# A minibinder on the surface of RecX

The surface we are looking at belongs to the regulatory protein RecX from Desulfitobacterium. It spans a helical face and a neighboring loop, where hydrophobic side chains lie among charged and polar ones.

Here is the target: MQMMSKRSRKTSKMKGALDVALTYLSRRMLTRCELSQRLARKGFPSHEIAAAIERLLEWGYLSDQEYARAYCLSKQTNYSQKRINYDLKGRGIEEGIIEQALRETYLPGQEAELCRKHAQKLWVEESRRWESTYRHKKSYEKIPRELMLRQKVGQKLMQKGYPQEMVFEILEGIAKE

And here is the starting binder, 66 residues long: SEQEREAMFLASMFGFAETEEEKKALAEIFKAAFADDGYEEMMQLLKDSPDPAAQQYYAFIKEQEQ

The two are predicted to dock like this:
Amino acid sequence: MQMMSKRSRKTSKMKGALDVALTYLSRRMLTRCELSQRLARKGFPSHEIAAAIERLLEWGYLSDQEYARAYCLSKQTNYSQKRINYDLKGRGIEEGIIEQALRETYLPGQEAELCRKHAQKLWVEESRRWESTYRHKKSYEKIPRELMLRQKVGQKLMQKGYPQEMVFEILEGIAKE
Amino acid sequence: SEQEREAMFLASMFGFAETEEEKKALAEIFKAAFADDGYEEMMQLLKDSPDPAAQQYYAFIKEQEQ
Repeated sequence: MQMMSKRSRKTSKMKGALDVALTYLSRRMLTRCELSQRLARKGFPSHEIAAAIERLLEWGYLSDQEYARAYCLSKQTNYSQKRINYDLKGRGIEEGIIEQALRETYLPGQEAELCRKHAQKLWVEESRRWESTYRHKKSYEKIPRELMLRQKVGQKLMQKGYPQEMVFEILEGIAKE
Repeated sequence: SEQEREAMFLASMFGFAETEEEKKALAEIFKAAFADDGYEEMMQLLKDSPDPAAQQYYAFIKEQEQ
């Protein structure tokens, strides 16, 4: 009785995985892995997701290489290469793509200079905390200022992901200034 | 965790310490850093660590307590 109407409405109501994917990509960059996960959460079958992703790759609307380059440029002022690598792996990007993006977006010596700038800023901040707070506490009475500052700044640089050797070298240099 | 990173960074500093005075100061920093919470947990972290510097740091801190 209404089979034609129900089937027609059901078909016209369902957006395909490609249409939904294009909507997601219109709002932000996504990795191949992130897009696949979003389409799966929408309930699309895996073969339809794969077809949509293949189409988007062919059209150039989806590129883990372009995503990785943009991410590196965006994050390099605040995070180390190690931290950026870790984050991109968590977004499902292959190691080879990450390695190439890092090679393409960093100049020789740039990471050490960025780390040094962070270290200098943190050194000023921790020096202020020492003068206002730490040196007045009984538990810190016998702790040398320079050693305490190296520990506090160093741990924060390590949290940003900078290599331990780089951190120690930079802090030794700052302490002599 | 953040405490675990702090404890292991201190252990690294201990491994590069060249004087007894620096080693003693690092033991005091460890005590001050975890005095309010986490001292026993971070001592156990050092003791169980495969890193020789962490085990040496643990032993040194225990020696200072006596």

All the structures, and every verdict on binding, come from computation rather than experiment. Residues numbered above 100 are the target's, and the rest are the binder's. We compare each mutant with the parent sequence, meaning the best design up to that point.

## The second helix and the target's loop

We begin with A33V, in the binder's second helix. The starting design has no reliable pose, so we cannot say what Ala33 touches. The result is a predicted gain, and this mutant becomes the parent sequence. Val33 rests against the target's Met148, and its extra nonpolar surface may help the helix settle.

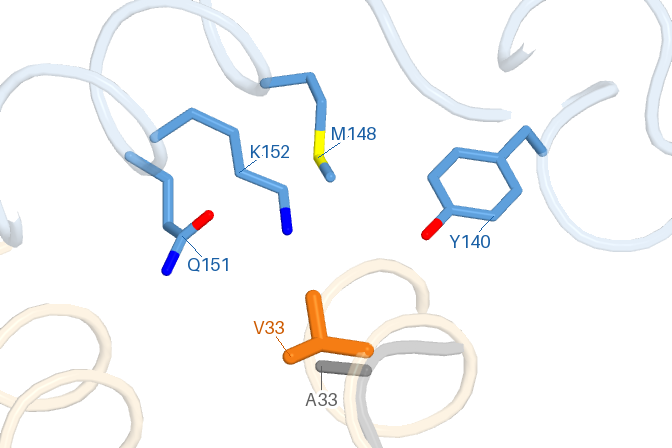
A33V near Tyr140, Met148, Gln151 and Lys152, with the old side chain gray, the new one orange and target residues blue. Throughout, dashed lines are the polar contacts of just the one model drawn; only those that persist from model to model count as bonds in the text.

Now take L26H with V33R, replacing the leucine that lies against Leu147 and the valine on Met148. Predicted affinity is far lower, and no dependable pose remains. Both substitutions put polar groups against hydrophobic partners, so either could be responsible.

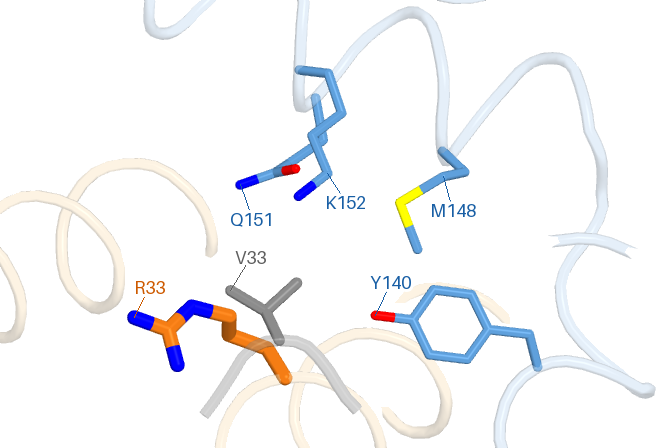
V33R beside the target's Tyr140, Met148, Gln151 and Lys152.

A25Q lengthens an alanine that sits against Pro144. Predicted binding is reduced, and the binder's placement becomes uncertain. Perhaps the longer side chain is hard to accommodate among this parent's other residues.

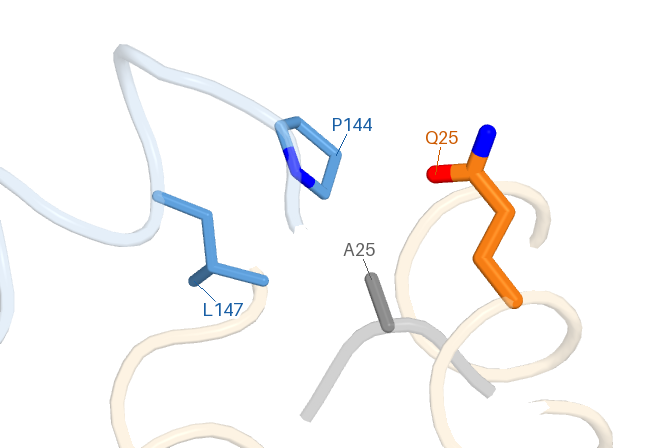
A25Q with the target's Pro144 and Leu147.

## The edges of the site

In the first helix, R5E reverses the charge of an arginine that leans on Gln159. This is predicted to destabilize the complex severely. The model no longer places the binder reliably, which one contact with a neutral glutamine does not readily explain.

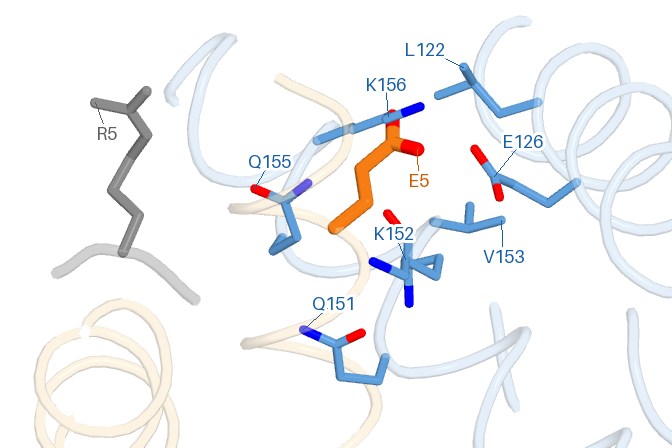
R5E laid onto the parent's pose, with target residues including Glu126, Lys152, Gln155 and Lys156.

E28A trims a second-helix glutamate that only grazes Ile143. Predicted binding is essentially unchanged, and the parent stays. Alanine grazes the same residue, suggesting that the carboxylate contributes little.

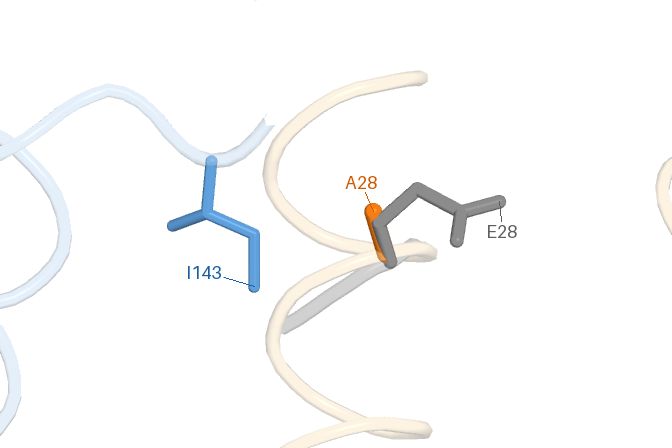
E28A next to the target's Ile143.

## Around Leu147 and Phe168

A25Q returns, this time with I29L. In the parent, Ala25 touches Pro144, while Ile29 contacts Ile143, Leu147 and Met148. Predicted affinity is higher, and we carry both substitutions forward. Gln25 keeps the Pro144 contact, and Leu29 keeps Ile143 and Leu147 while trading Met148 for Gln151. Since A25Q alone gives a predicted loss, leucine makes the difference here, probably by branching farther from the backbone. Whether it needs the glutamine is untested.

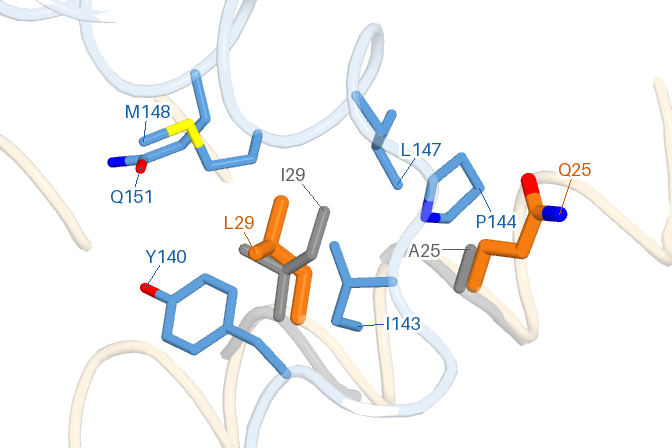
I29L and A25Q among target residues including Ile143, Pro144, Leu147, Met148 and Gln151.

L26I makes the opposite exchange, at the leucine resting on Leu147. We get a large predicted loss, with no trustworthy pose. The two residues are isomers, so shape is the likely issue: isoleucine branches beside the backbone, where it may crowd its neighbors and suit the helix less well.

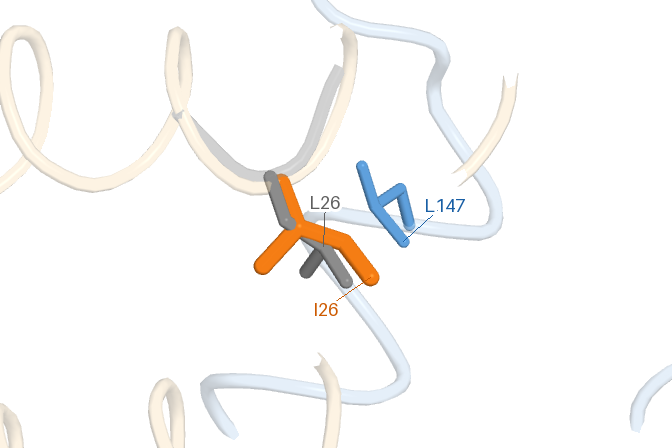
L26I laid onto the parent's pose, beside the target's Leu147.

Over in the first helix, M13V shortens a methionine that reaches Arg150, Gln151 and Phe168. Predicted binding falls sharply, and the binder has no settled position. Valine is hydrophobic too, but it probably cannot span those three partners.

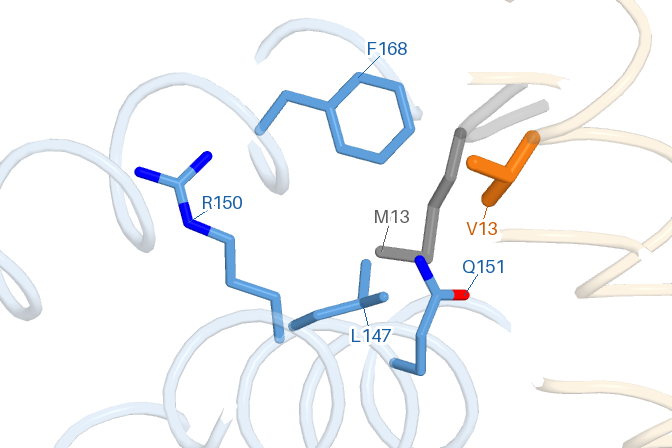
M13V facing the target's Leu147, Arg150, Gln151 and Phe168.

What about M13E, which offers the same three partners a longer, charged side chain? Again predicted affinity is much lower and the pose unreliable. Even with Arg150 nearby, a carboxylate seems a poor replacement, so the position appears to need both reach and nonpolar character.

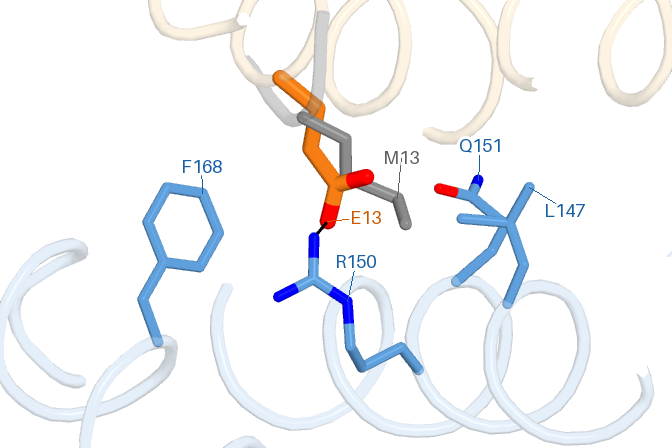
M13E with the target's Leu147, Arg150, Gln151 and Phe168.

## Along the loop at Tyr140 and Ile143

The next mutant combines E22K and A32E. Glu22 has no consistent partner in this parent, and Ala32 nestles against Ser139 and Tyr140. The pair is predicted to destabilize the complex greatly, leaving no convincing pose. Glutamate may crowd the loop, or lysine may be unwelcome near a target region rich in positive charge, and we cannot separate the two.

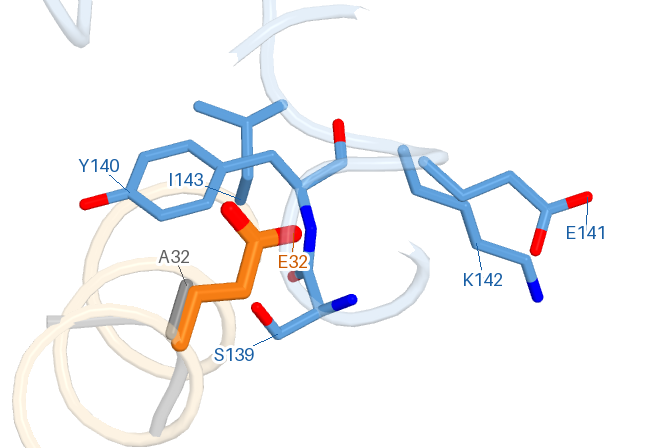
A32E laid onto the parent's pose, along the target's loop from Ser139 to Ile143.

L29T puts a small, polar residue in place of the leucine touching Ile143, Leu147 and Gln151. The predicted loss is large. The binder adopts another pose, in which Thr29 merely brushes Lys142. Threonine presumably supplies too little nonpolar surface to hold the original arrangement.

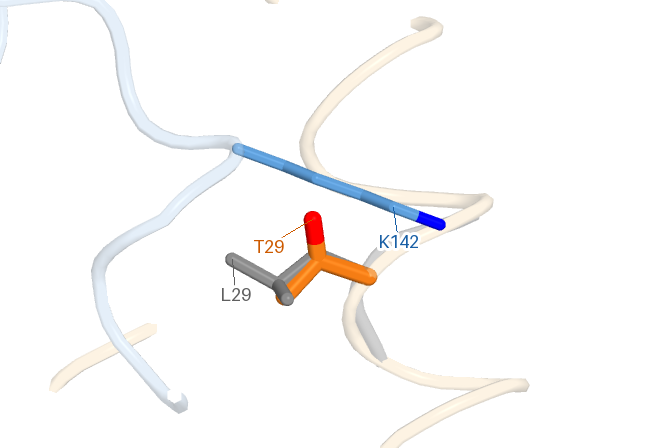
L29T near the target's Lys142, with the parent binder laid onto the mutant's pose.

With E28W, the glutamate that skims Ile143 becomes a tryptophan. Predicted binding is greatly reduced, and the placement is uncertain. Since alanine is tolerated here, the likely trouble is the bulk of the ring beside the loop, rather than the missing charge.

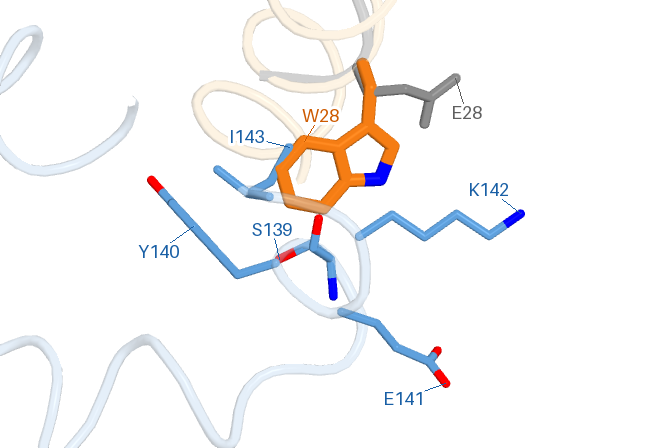
E28W laid onto the parent's pose, beside target residues Ser139 to Ile143.

L29M offers Ile143, Leu147 and Gln151 a flexible, unbranched replacement for leucine. Predicted affinity drops steeply, and no reliable pose emerges. Taking isoleucine, threonine and methionine together, we can infer that leucine's particular shape matters as well as its hydrophobicity.

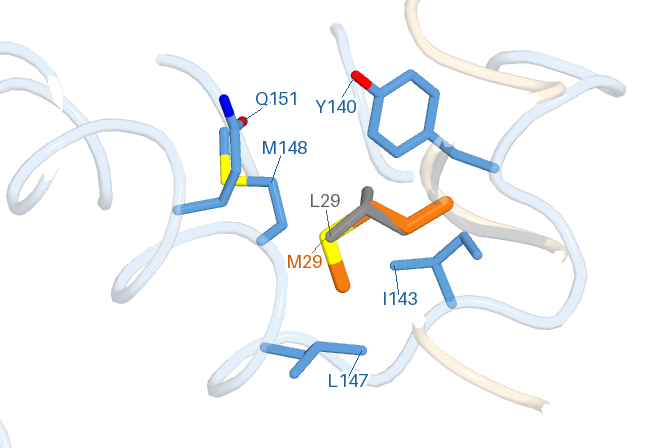
L29M laid onto the parent's pose, among the target's Tyr140, Ile143, Leu147, Met148 and Gln151.

V33S changes a valine that, in the current parent, only brushes Tyr140 and Gln151. Predicted binding holds about level, so we keep valine. Ser33 still grazes Tyr140, while elsewhere Arg5 loses its contact with Gln159. Position 33 seems to matter less now that it no longer rests on Met148.

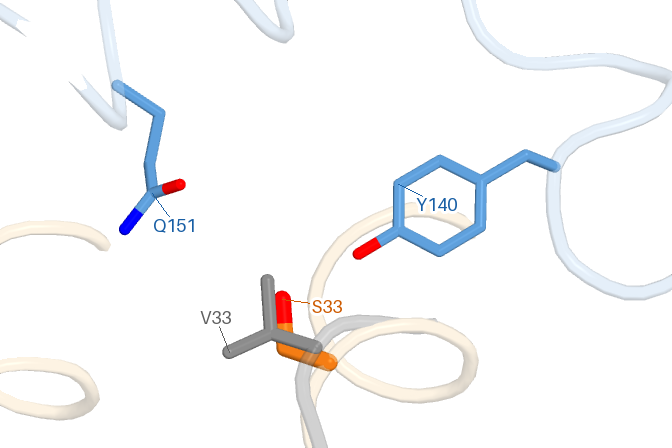
V33S near the target's Tyr140 and Gln151.

## The first helix and the target's helical face

F16R replaces a phenylalanine that lies against the target's Phe168. Predicted binding is improved, and this mutant becomes the parent. Arg16 preserves the Phe168 contact and adds a salt bridge to Glu165. Arginine plausibly suits this border between aromatic and acidic surface, because its long stem can lie along the ring while its tip pairs with the carboxylate.

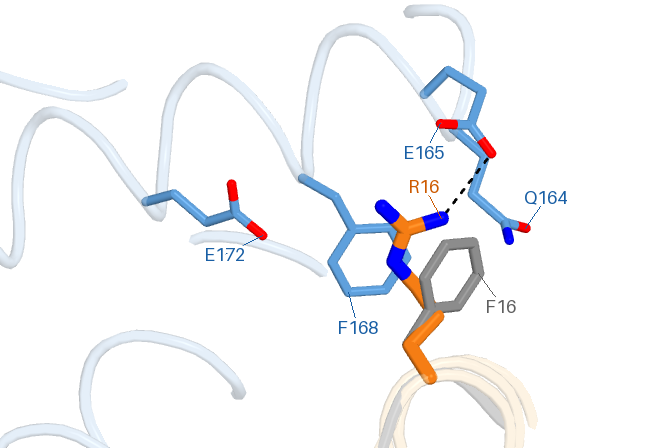
F16R with the target's Gln164, Glu165, Phe168 and Glu172.

Consider F9M together with R16F. Phe9 contacts Gln151, Gly154, Gln155, Met158, Val167 and Phe168, and Arg16 engages Glu165 and Phe168. The outcome is a large predicted loss. The binder shifts, leaving Met9 just grazing Tyr140. Phe16 takes over much of Phe9's old site, also touching Arg150 and Leu171, with a backbone hydrogen bond to Arg150. The previous parent carries Phe16 without such a shift, so F9M is the likely cause, and the site appears to favor an aromatic ring.

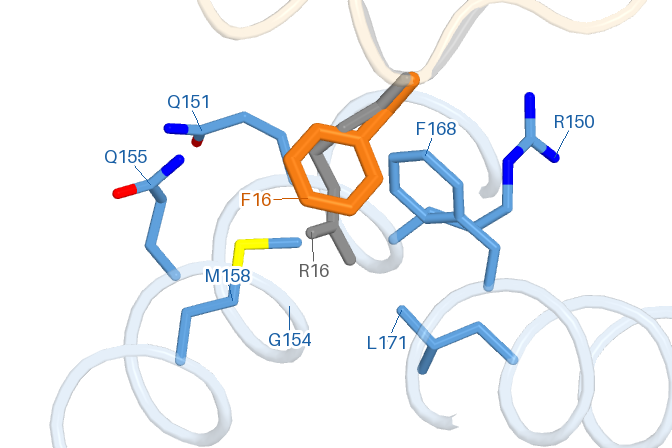
R16F among target residues including Arg150, Gly154, Met158 and Phe168, with the parent binder laid onto the mutant's pose.

E2F and A35L enlarge two residues with only glancing contacts, Glu2 with Gln155 and Ala35, in a binder loop, with Ser139. Predicted affinity is about the same, and neither is kept. Phe2 now rests on Gln155, Leu35 still only skims Ser139, and Met13 picks up Leu147. Added contact evidently need not bring a predicted gain.

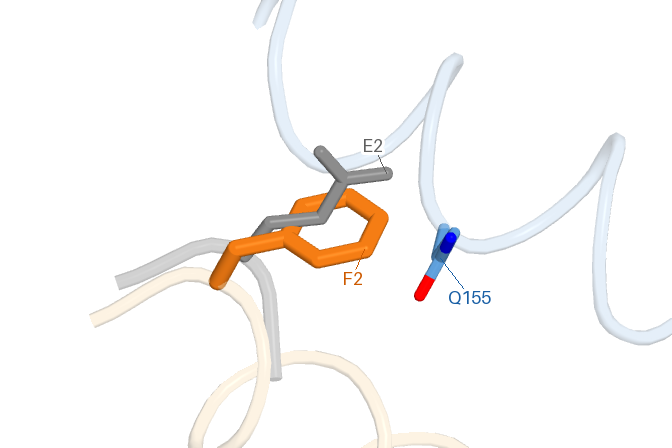
E2F beside the target's Gln155.

## What this surface asks of a binder

The best design carries A33V, A25Q, I29L and F16R. Its predicted binding is far better than the start's, and its interface is modelled with confidence.

Its sequence is: SEQEREAMFLASMFGRAETEEEKKQLAELFKAVFADDGYEEMMQLLKDSPDPAAQQYYAFIKEQEQ

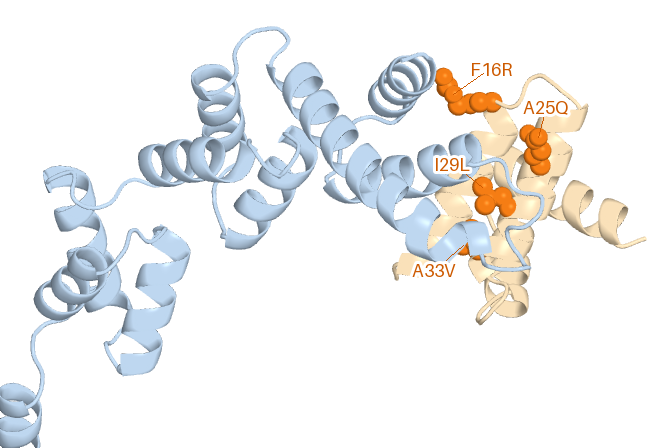
The final complex, with the target pale blue, the binder pale orange and side chains that differ from the start as orange spheres.

On the first helix, the predictions favor an aromatic ring at position 9, seated by the target's Gly154, Met158, Val167 and Phe168. They favor a long nonpolar methionine at 13, and an arginine at 16 that reaches both Phe168 and Glu165. On the second helix, they favor leucines at 26 and 29 against Leu147, with Leu29 also reaching Ile143 and Gln151.

Around this core, the binder's Gln25 covers Pro144, Ala32 fits against the loop, and Leu10 and Ser12 touch Gln151 and Phe168, respectively. The final model also has salt bridges from Glu6 to Lys152 and from Glu22 to Arg150, though no mutant tests either in isolation.

The predictions argue against shorter or acidic residues at 13, glutamate at 5, a bulky ring at 28, and even conservative replacements for the two leucines. There appears to be more freedom at 2 and 35, and for small residues at 28 and 33. Above all, they favor nonpolar side chains of closely matched shape in the middle, with complementary charges at the rim.